The target was a DUF2493 domain-containing protein from Cyanophyceae.

Target sequence: MLSIRTGMKVAIIGSRNYAKLHLVQKMVEVLPPGCILVSGGARGVDTIAEEAARSRGLTVQVFPAEWRKYGRGAGIRRNRDIIAHADVVLAFWNGMSPGTEHSIQLAKSLGKPVQVFQ

Starting minibinder sequence: DKAKEALLKEIEKLGVDKKLADEVLEDFENERYDDALSTLVAQGEVGGNPSAAKLFDAFMKILEAMQ

In silico complex, binder last:
Amino acid sequence: MLSIRTGMKVAIIGSRNYAKLHLVQKMVEVLPPGCILVSGGARGVDTIAEEAARSRGLTVQVFPAEWRKYGRGAGIRRNRDIIAHADVVLAFWNGMSPGTEHSIQLAKSLGKPVQVFQ
Amino acid sequence: DKAKEALLKEIEKLGVDKKLADEVLEDFENERYDDALSTLVAQGEVGGNPSAAKLFDAFMKILEAMQ
């Protein structure tokens, strides 16, 4: 498991159809106090993580996609910004979705610690 | 309202499958526009679904008209 410390910005990313949402909730519930949750605001993984973080009193930073500015590329850009902002990345990946796979590879390329949950 | 009617009309015109249409409509009705647009991009670009790609463009125009 990644070493996550107090005050770290923790990015949550995930497949749109990730099934183990209870695992997402559990991982957020065990985060150190003072962590900042960074997410994209999508339903599923993002929303469960944001709700769990808020229930714990953690700061939540939501990065919405800018559809008017970037059109179809807005989602990819939003994910890139999330990863660049984060200190560590928790990825909830179904093993197949290309979007989550791309974000995992981007995190690795930027030297961001990433833990993948399947 | 007129925005929902326009969306329904585009869905029918483009022949969008029921599963995708239901998901997009539910997101629209609950003002979850980011989720709807993300779904349409994933289906259109990754899934190779031309109806989803065209519905993305229509959805954007409908949102702009709602301003």

All structures, and all gains, losses and ties in binding, were computed rather than measured.

## Candidate 1: S38D

S38D put a negative charge on the binder's helix 3, where Ser38 rested against the target's Trp67. The predicted binding outlook was negative relative to the starting design, which remained the template for further replacements. The candidate could not be placed reliably on the target, leaving no contacts to explain the loss.

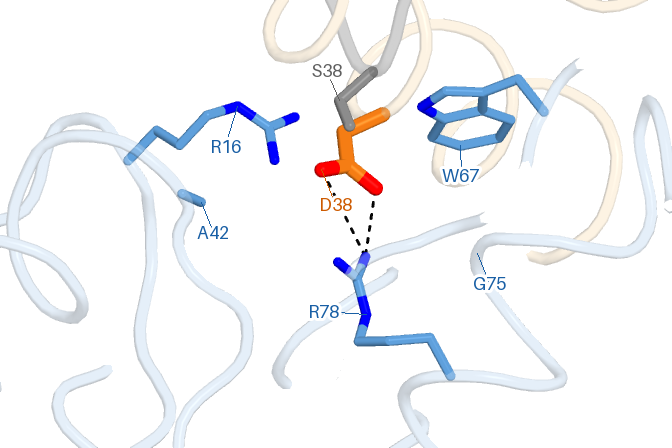
S38D near the target's Trp67 and Arg78, with the old side chain gray, the new one orange and target residues blue. Throughout, dashed lines are the polar contacts of just the one model drawn; some don't hold up in repeat predictions, and the text doesn't count them.

## Candidate 2: V41I

V41I enlarged the binder's Val41, which lay on helix 3 against the target's Trp67 and Arg72. The prediction was a large regression from the template. No dependable binding arrangement emerged, perhaps because the site had no room for another methyl group.

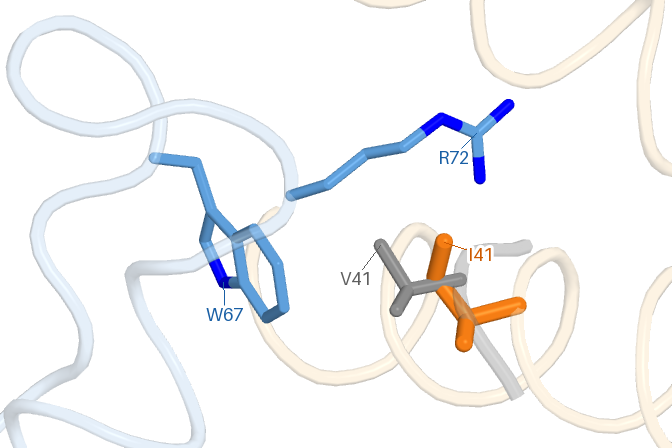
V41I beside the target's Trp67 and Arg72.

## Candidate 3: F56L

F56L removed an aromatic ring on the binder's helix 4 that touched the target's Trp67, Gly71 and Arg72. With leucine, the modelled complex seemed far more loosely bound. Its geometry was uncertain, but the smaller, branched side chain probably could not cover the same surface.

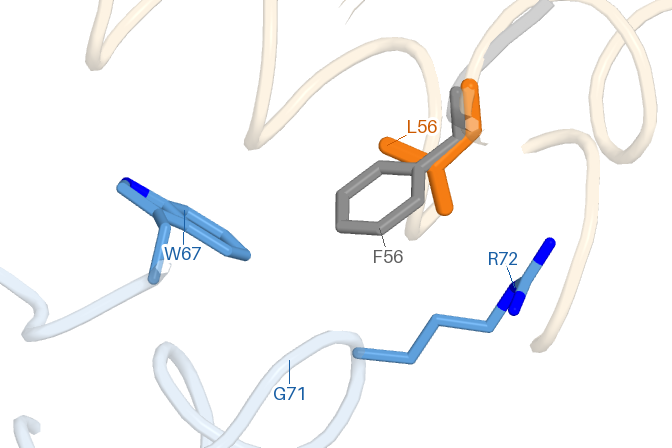
F56L laid onto the template's pose, with the target's Trp67, Gly71 and Arg72.

## Candidate 4: A42E

A42E lengthened the binder's Ala42, a helix 3 residue with no consistent target contact. The replacement gave a greatly improved predicted affinity, and this candidate became the template. Glu42 formed a salt bridge with the target's Arg16 and leaned on its Pro98. Glutamate apparently supplied both reach and complementary charge at an idle position.

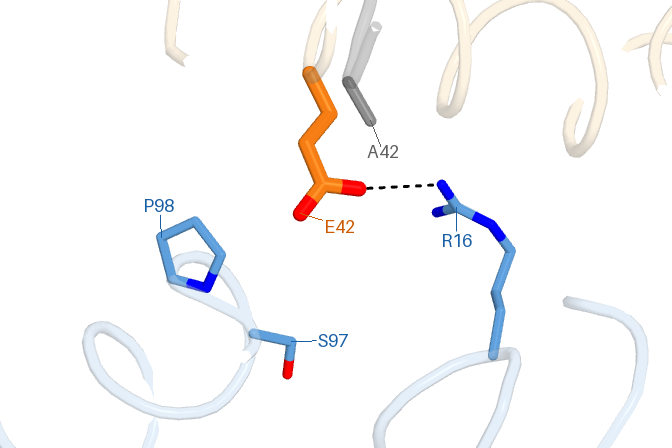
A42E with the target's Arg16, Ser97 and Pro98.

## Candidate 5: S38D

On the template carrying Glu42, S38D again replaced the serine next to the target's Trp67. The computed outlook was strongly negative. Asp38 kept that contact and paired with the target's Arg78, while the binder's Asp34 lost its own salt bridge to that arginine. The two carboxylates, one helical turn apart, may have repelled each other and competed for one partner.

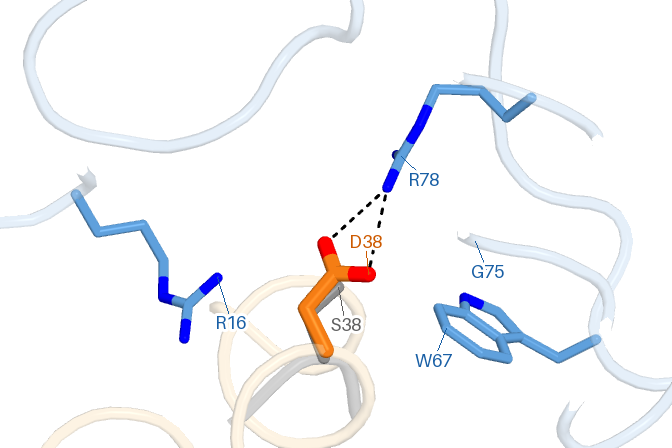
S38D with the target's Arg16, Trp67, Gly75 and Arg78.

## Candidate 6: D57N

D57N neutralized the binder's Asp57, which formed a salt bridge from helix 4 to the target's Arg72. This candidate was predicted to fall far behind the template, and its placement was unreliable. Since asparagine is about the size of aspartate, the missing charge was the likely cause.

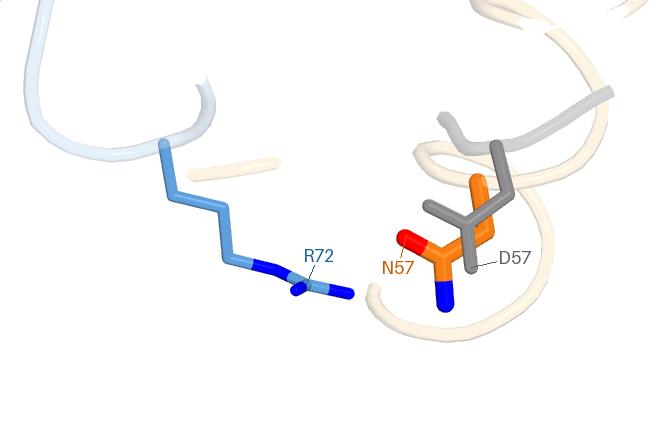
D57N beside the target's Arg72.

## Candidate 7: M60H

M60H exchanged the binder's Met60, nestled on helix 4 against the target's Trp67 and Arg68, for a polar ring. The modelled complex seemed much looser. His60 hydrogen-bonded to the Arg68 backbone and touched the target's Arg68 and Gly71, but not Trp67. The binder's Asp34 also lost its bonds to Trp67 and Arg78 on the target. A new hydrogen bond apparently could not make up for methionine's flexible, nonpolar packing.

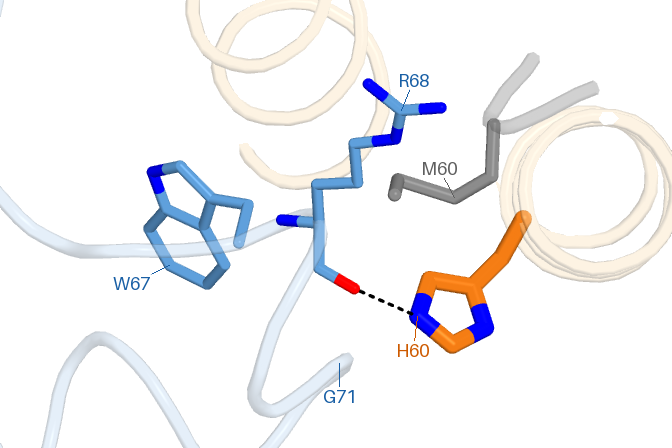
M60H with the target's Trp67, Arg68 and Gly71.

## Candidate 8: E45Y

E45Y replaced the binder's Glu45, which in this template paired from helix 3 with the target's Arg72. Tyrosine compromised the predicted affinity. It found no lasting partner, and the backbone of the binder's Ala53 lost its hydrogen bond to Arg72. A weaker hold on that arginine probably explained the decline.

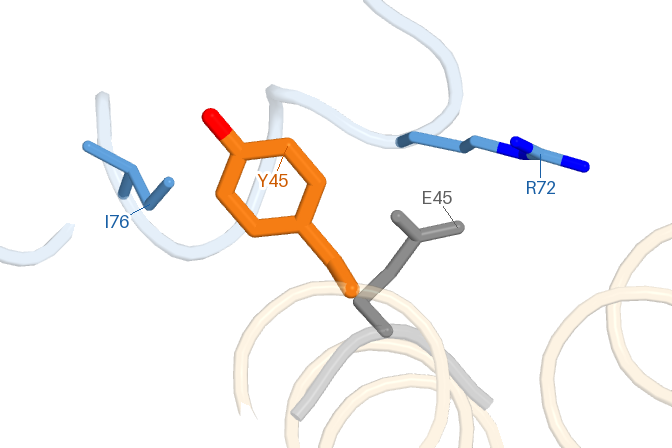
E45Y near the target's Arg72 and Ile76.

## Candidate 9: E64D

E64D shortened the binder's Glu64, a helix 4 residue that made no persistent contact with the target. The predicted outlook was positive, and the replacement joined A42E in the template. Asp64 formed a salt bridge with the target's Arg68. Because the charge was unchanged, the shorter, less flexible side chain may simply have positioned it better.

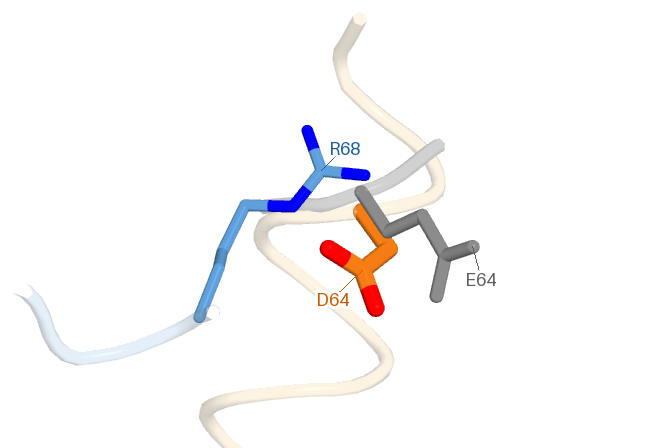
E64D beside the target's Arg68.

## Candidate 10: V41A

V41A trimmed the binder's valine adjoining the target's Trp67 and Arg72. The computed result was a step back from the template. Ala41 still touched both, and the binder's Glu42 and Val46 gained contacts, but its Asp34 let go of the target's Trp67 and Arg78. Valine's bulk may have helped seat the helix.

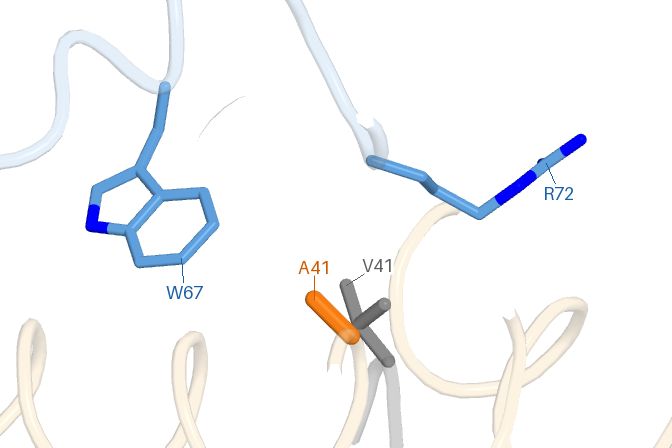
V41A with the target's Trp67 and Arg72.

## Candidate 11: D34A

D34A removed the carboxylate of the binder's Asp34, a helix 3 residue that touched and hydrogen-bonded to the target's Trp67 and paired with its Arg78. With alanine, the complex was expected to be far more loosely bound. No trustworthy arrangement was found, and the loss of either polar interaction could have contributed.

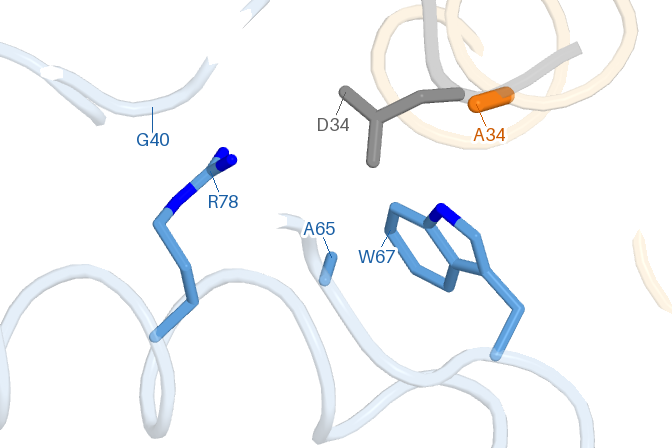
D34A with the target's Gly40, Ala65, Trp67 and Arg78.

## Candidate 12: D34S

D34S put a small hydroxyl side chain in place of the same aspartate, the partner of the target's Trp67 and Arg78. Introduced into the binder, serine improved the predicted affinity and was kept in the template. Ser34 retained the packing and hydrogen bond with Trp67 but made no salt bridge. Set beside the alanine result, this suggested that the hydrogen bond mattered more than the charge, although the contacts alone did not explain the gain.

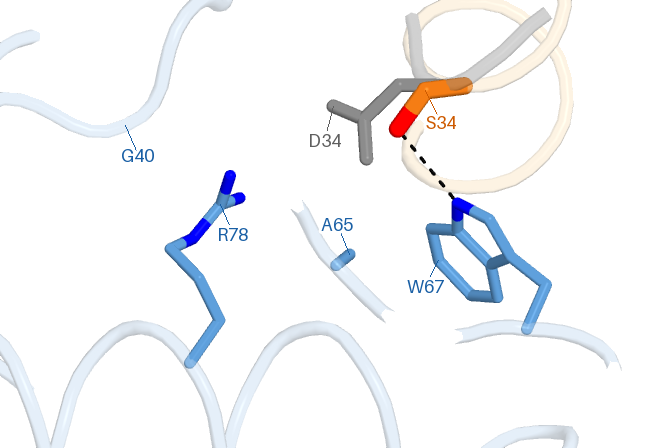
D34S with the target's Gly40, Ala65, Trp67 and Arg78.

## Candidate 13: V41A

With Ser34 now in the binder, V41A again shrank the side chain lying against the target's Trp67 and Arg72. The predicted outlook was sharply negative. Ala41 kept both contacts, but Ser34 no longer packed against Trp67. On both templates, then, alanine disturbed position 34 two turns away, consistent with valine supporting the fit of the whole helix.

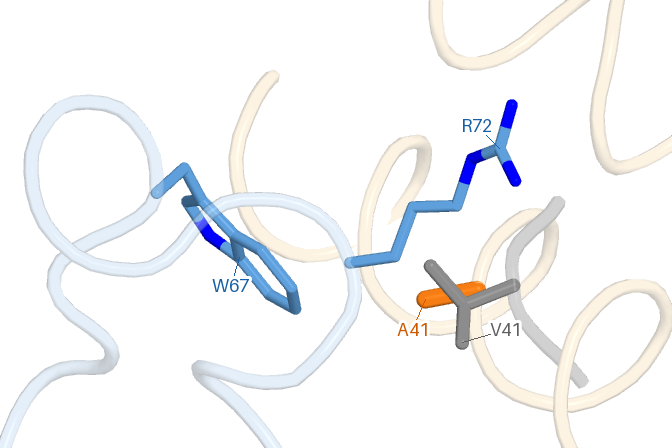
V41A beside the target's Trp67 and Arg72.

## Candidate 14: E45R

E45R reversed the charge of the binder's Glu45, which lay along the target's Arg72 and formed a salt bridge with it. The prediction was a steep regression from the template. Arg45 only grazed the target's Arg72 and Ile76, the binder shifted, and its Glu42 came off the target's Pro98. Repulsion between the arginines plausibly added to the cost of the lost bridge.

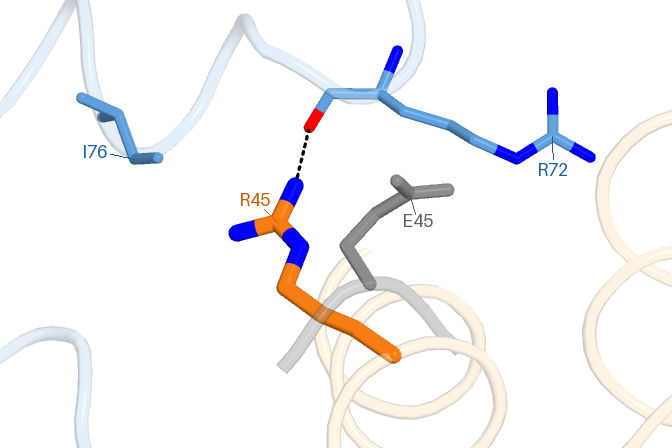
E45R near the target's Arg72 and Ile76.

## Candidate 15: S38D

S38D replaced the serine resting on the target's Trp67, this time in a binder carrying Ser34. The modelled complex seemed about as tightly bound, and the template was unchanged. Asp38 touched Trp67 and paired with the target's Arg78. The earlier penalty had probably vanished because there was no longer an aspartate at binder position 34 to compete with. A replacement's effect can depend on its neighbors.

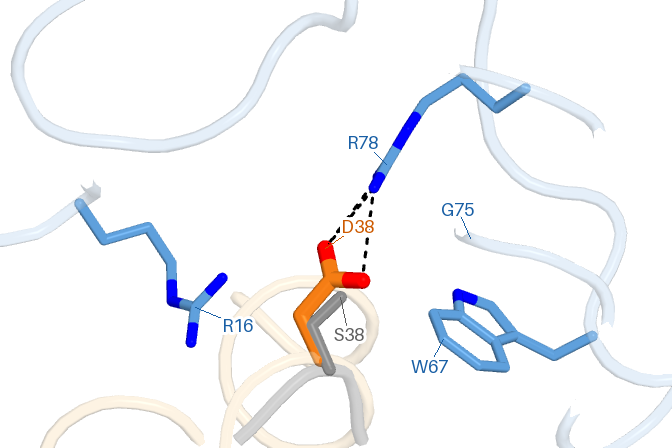
S38D near the target's Arg16, Trp67, Gly75 and Arg78.

## Candidate 16: A53N

A53N enlarged the binder's Ala53 on helix 4, whose backbone hydrogen-bonded to the target's Arg72. Predicted affinity was roughly conserved, and the replacement was not carried forward. The bond persisted, although the binder's Phe56 lost touch with the target's Gly71. An interaction made through the backbone presumably depended little on the side chain.

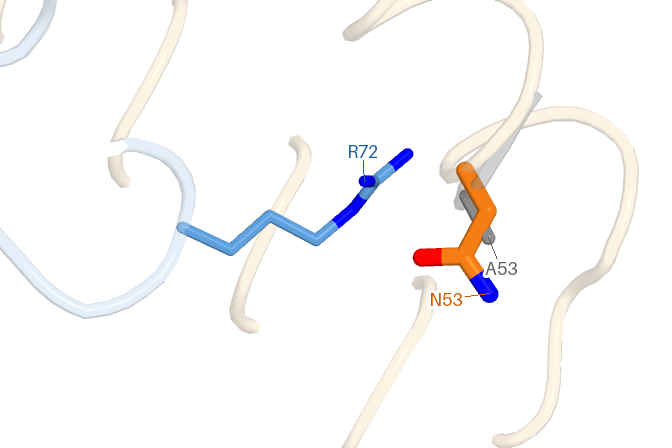
A53N beside the target's Arg72.

## Candidate 17: E42K

E42K placed a positive charge where the binder's Glu42 engaged the target's Arg16 and Pro98. The computed binding outlook was strongly negative. The candidate had no well-defined position on the target, plausibly because lysine turned attraction to Arg16 into repulsion.

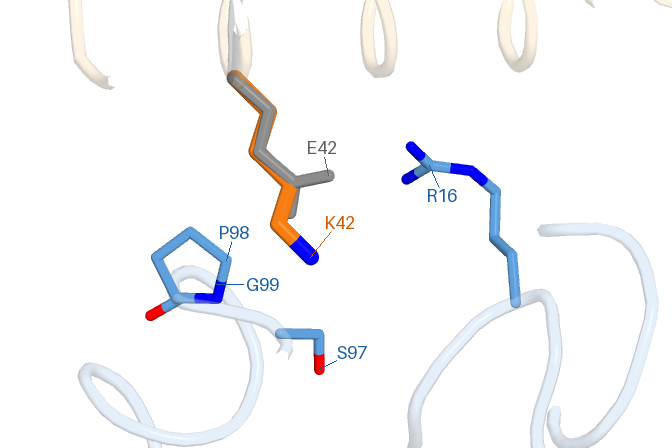
E42K laid onto the template's pose, with the target's Arg16, Ser97, Pro98 and Gly99.

## Candidate 18: D64K

D64K reversed the charge of the binder's Asp64, the salt bridge partner of the target's Arg68. The candidate was predicted to bind much less well than the template. Lys64 scarcely brushed Arg68, and the binder's Glu45 lost its packing against the target's Arg72. Like charges again seemed a poor match.

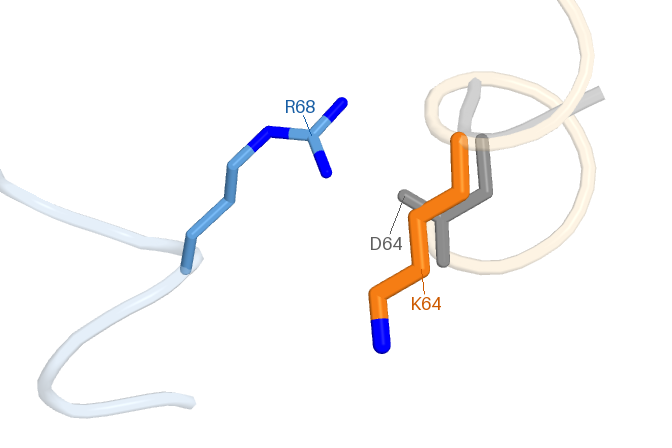
D64K beside the target's Arg68.

## What the predictions favored

The best design was candidate 12, which carried D34S, A42E and E64D. Its interface was modelled with confidence, and it was predicted to bind far better than the starting design.

Final sequence: DKAKEALLKEIEKLGVDKKLADEVLEDFENERYSDALSTLVEQGEVGGNPSAAKLFDAFMKILDAMQ

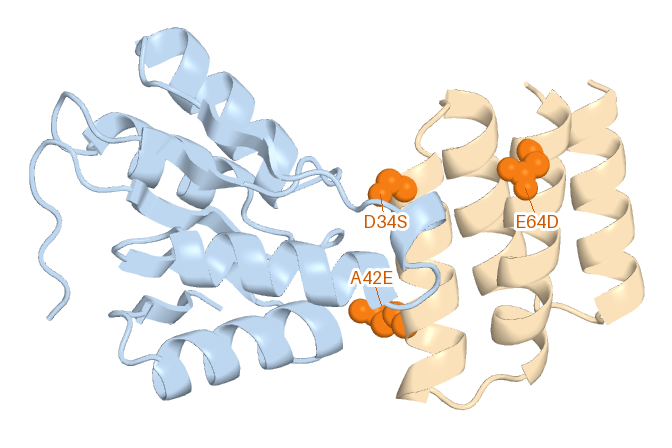
The final complex, with the target pale blue, the binder pale orange and the side chains that differ from the start as orange spheres.

The predictions favored acidic binder residues facing the target's arginines: Glu42 for Arg16, Glu45 and Asp57 for Arg72, and Asp64 for Arg68. The binder's Glu23 and Asp27 also paired with the target's Arg43, though neither was varied. Around the target's Trp67, the preference was for close packing, supplied by an aromatic Phe56, a flexible nonpolar Met60 and a Val41 that outperformed both a larger and a smaller side chain. Binder position 34 did best with serine, which is small, neutral and able to hydrogen-bond to that tryptophan.

The same predictions argued against removing or reversing the binder's negative charges at positions 42, 45, 57 and 64, disturbing its packing at 41, 56 and 60, giving up the hydrogen bond at 34, or placing aspartates at both 34 and 38.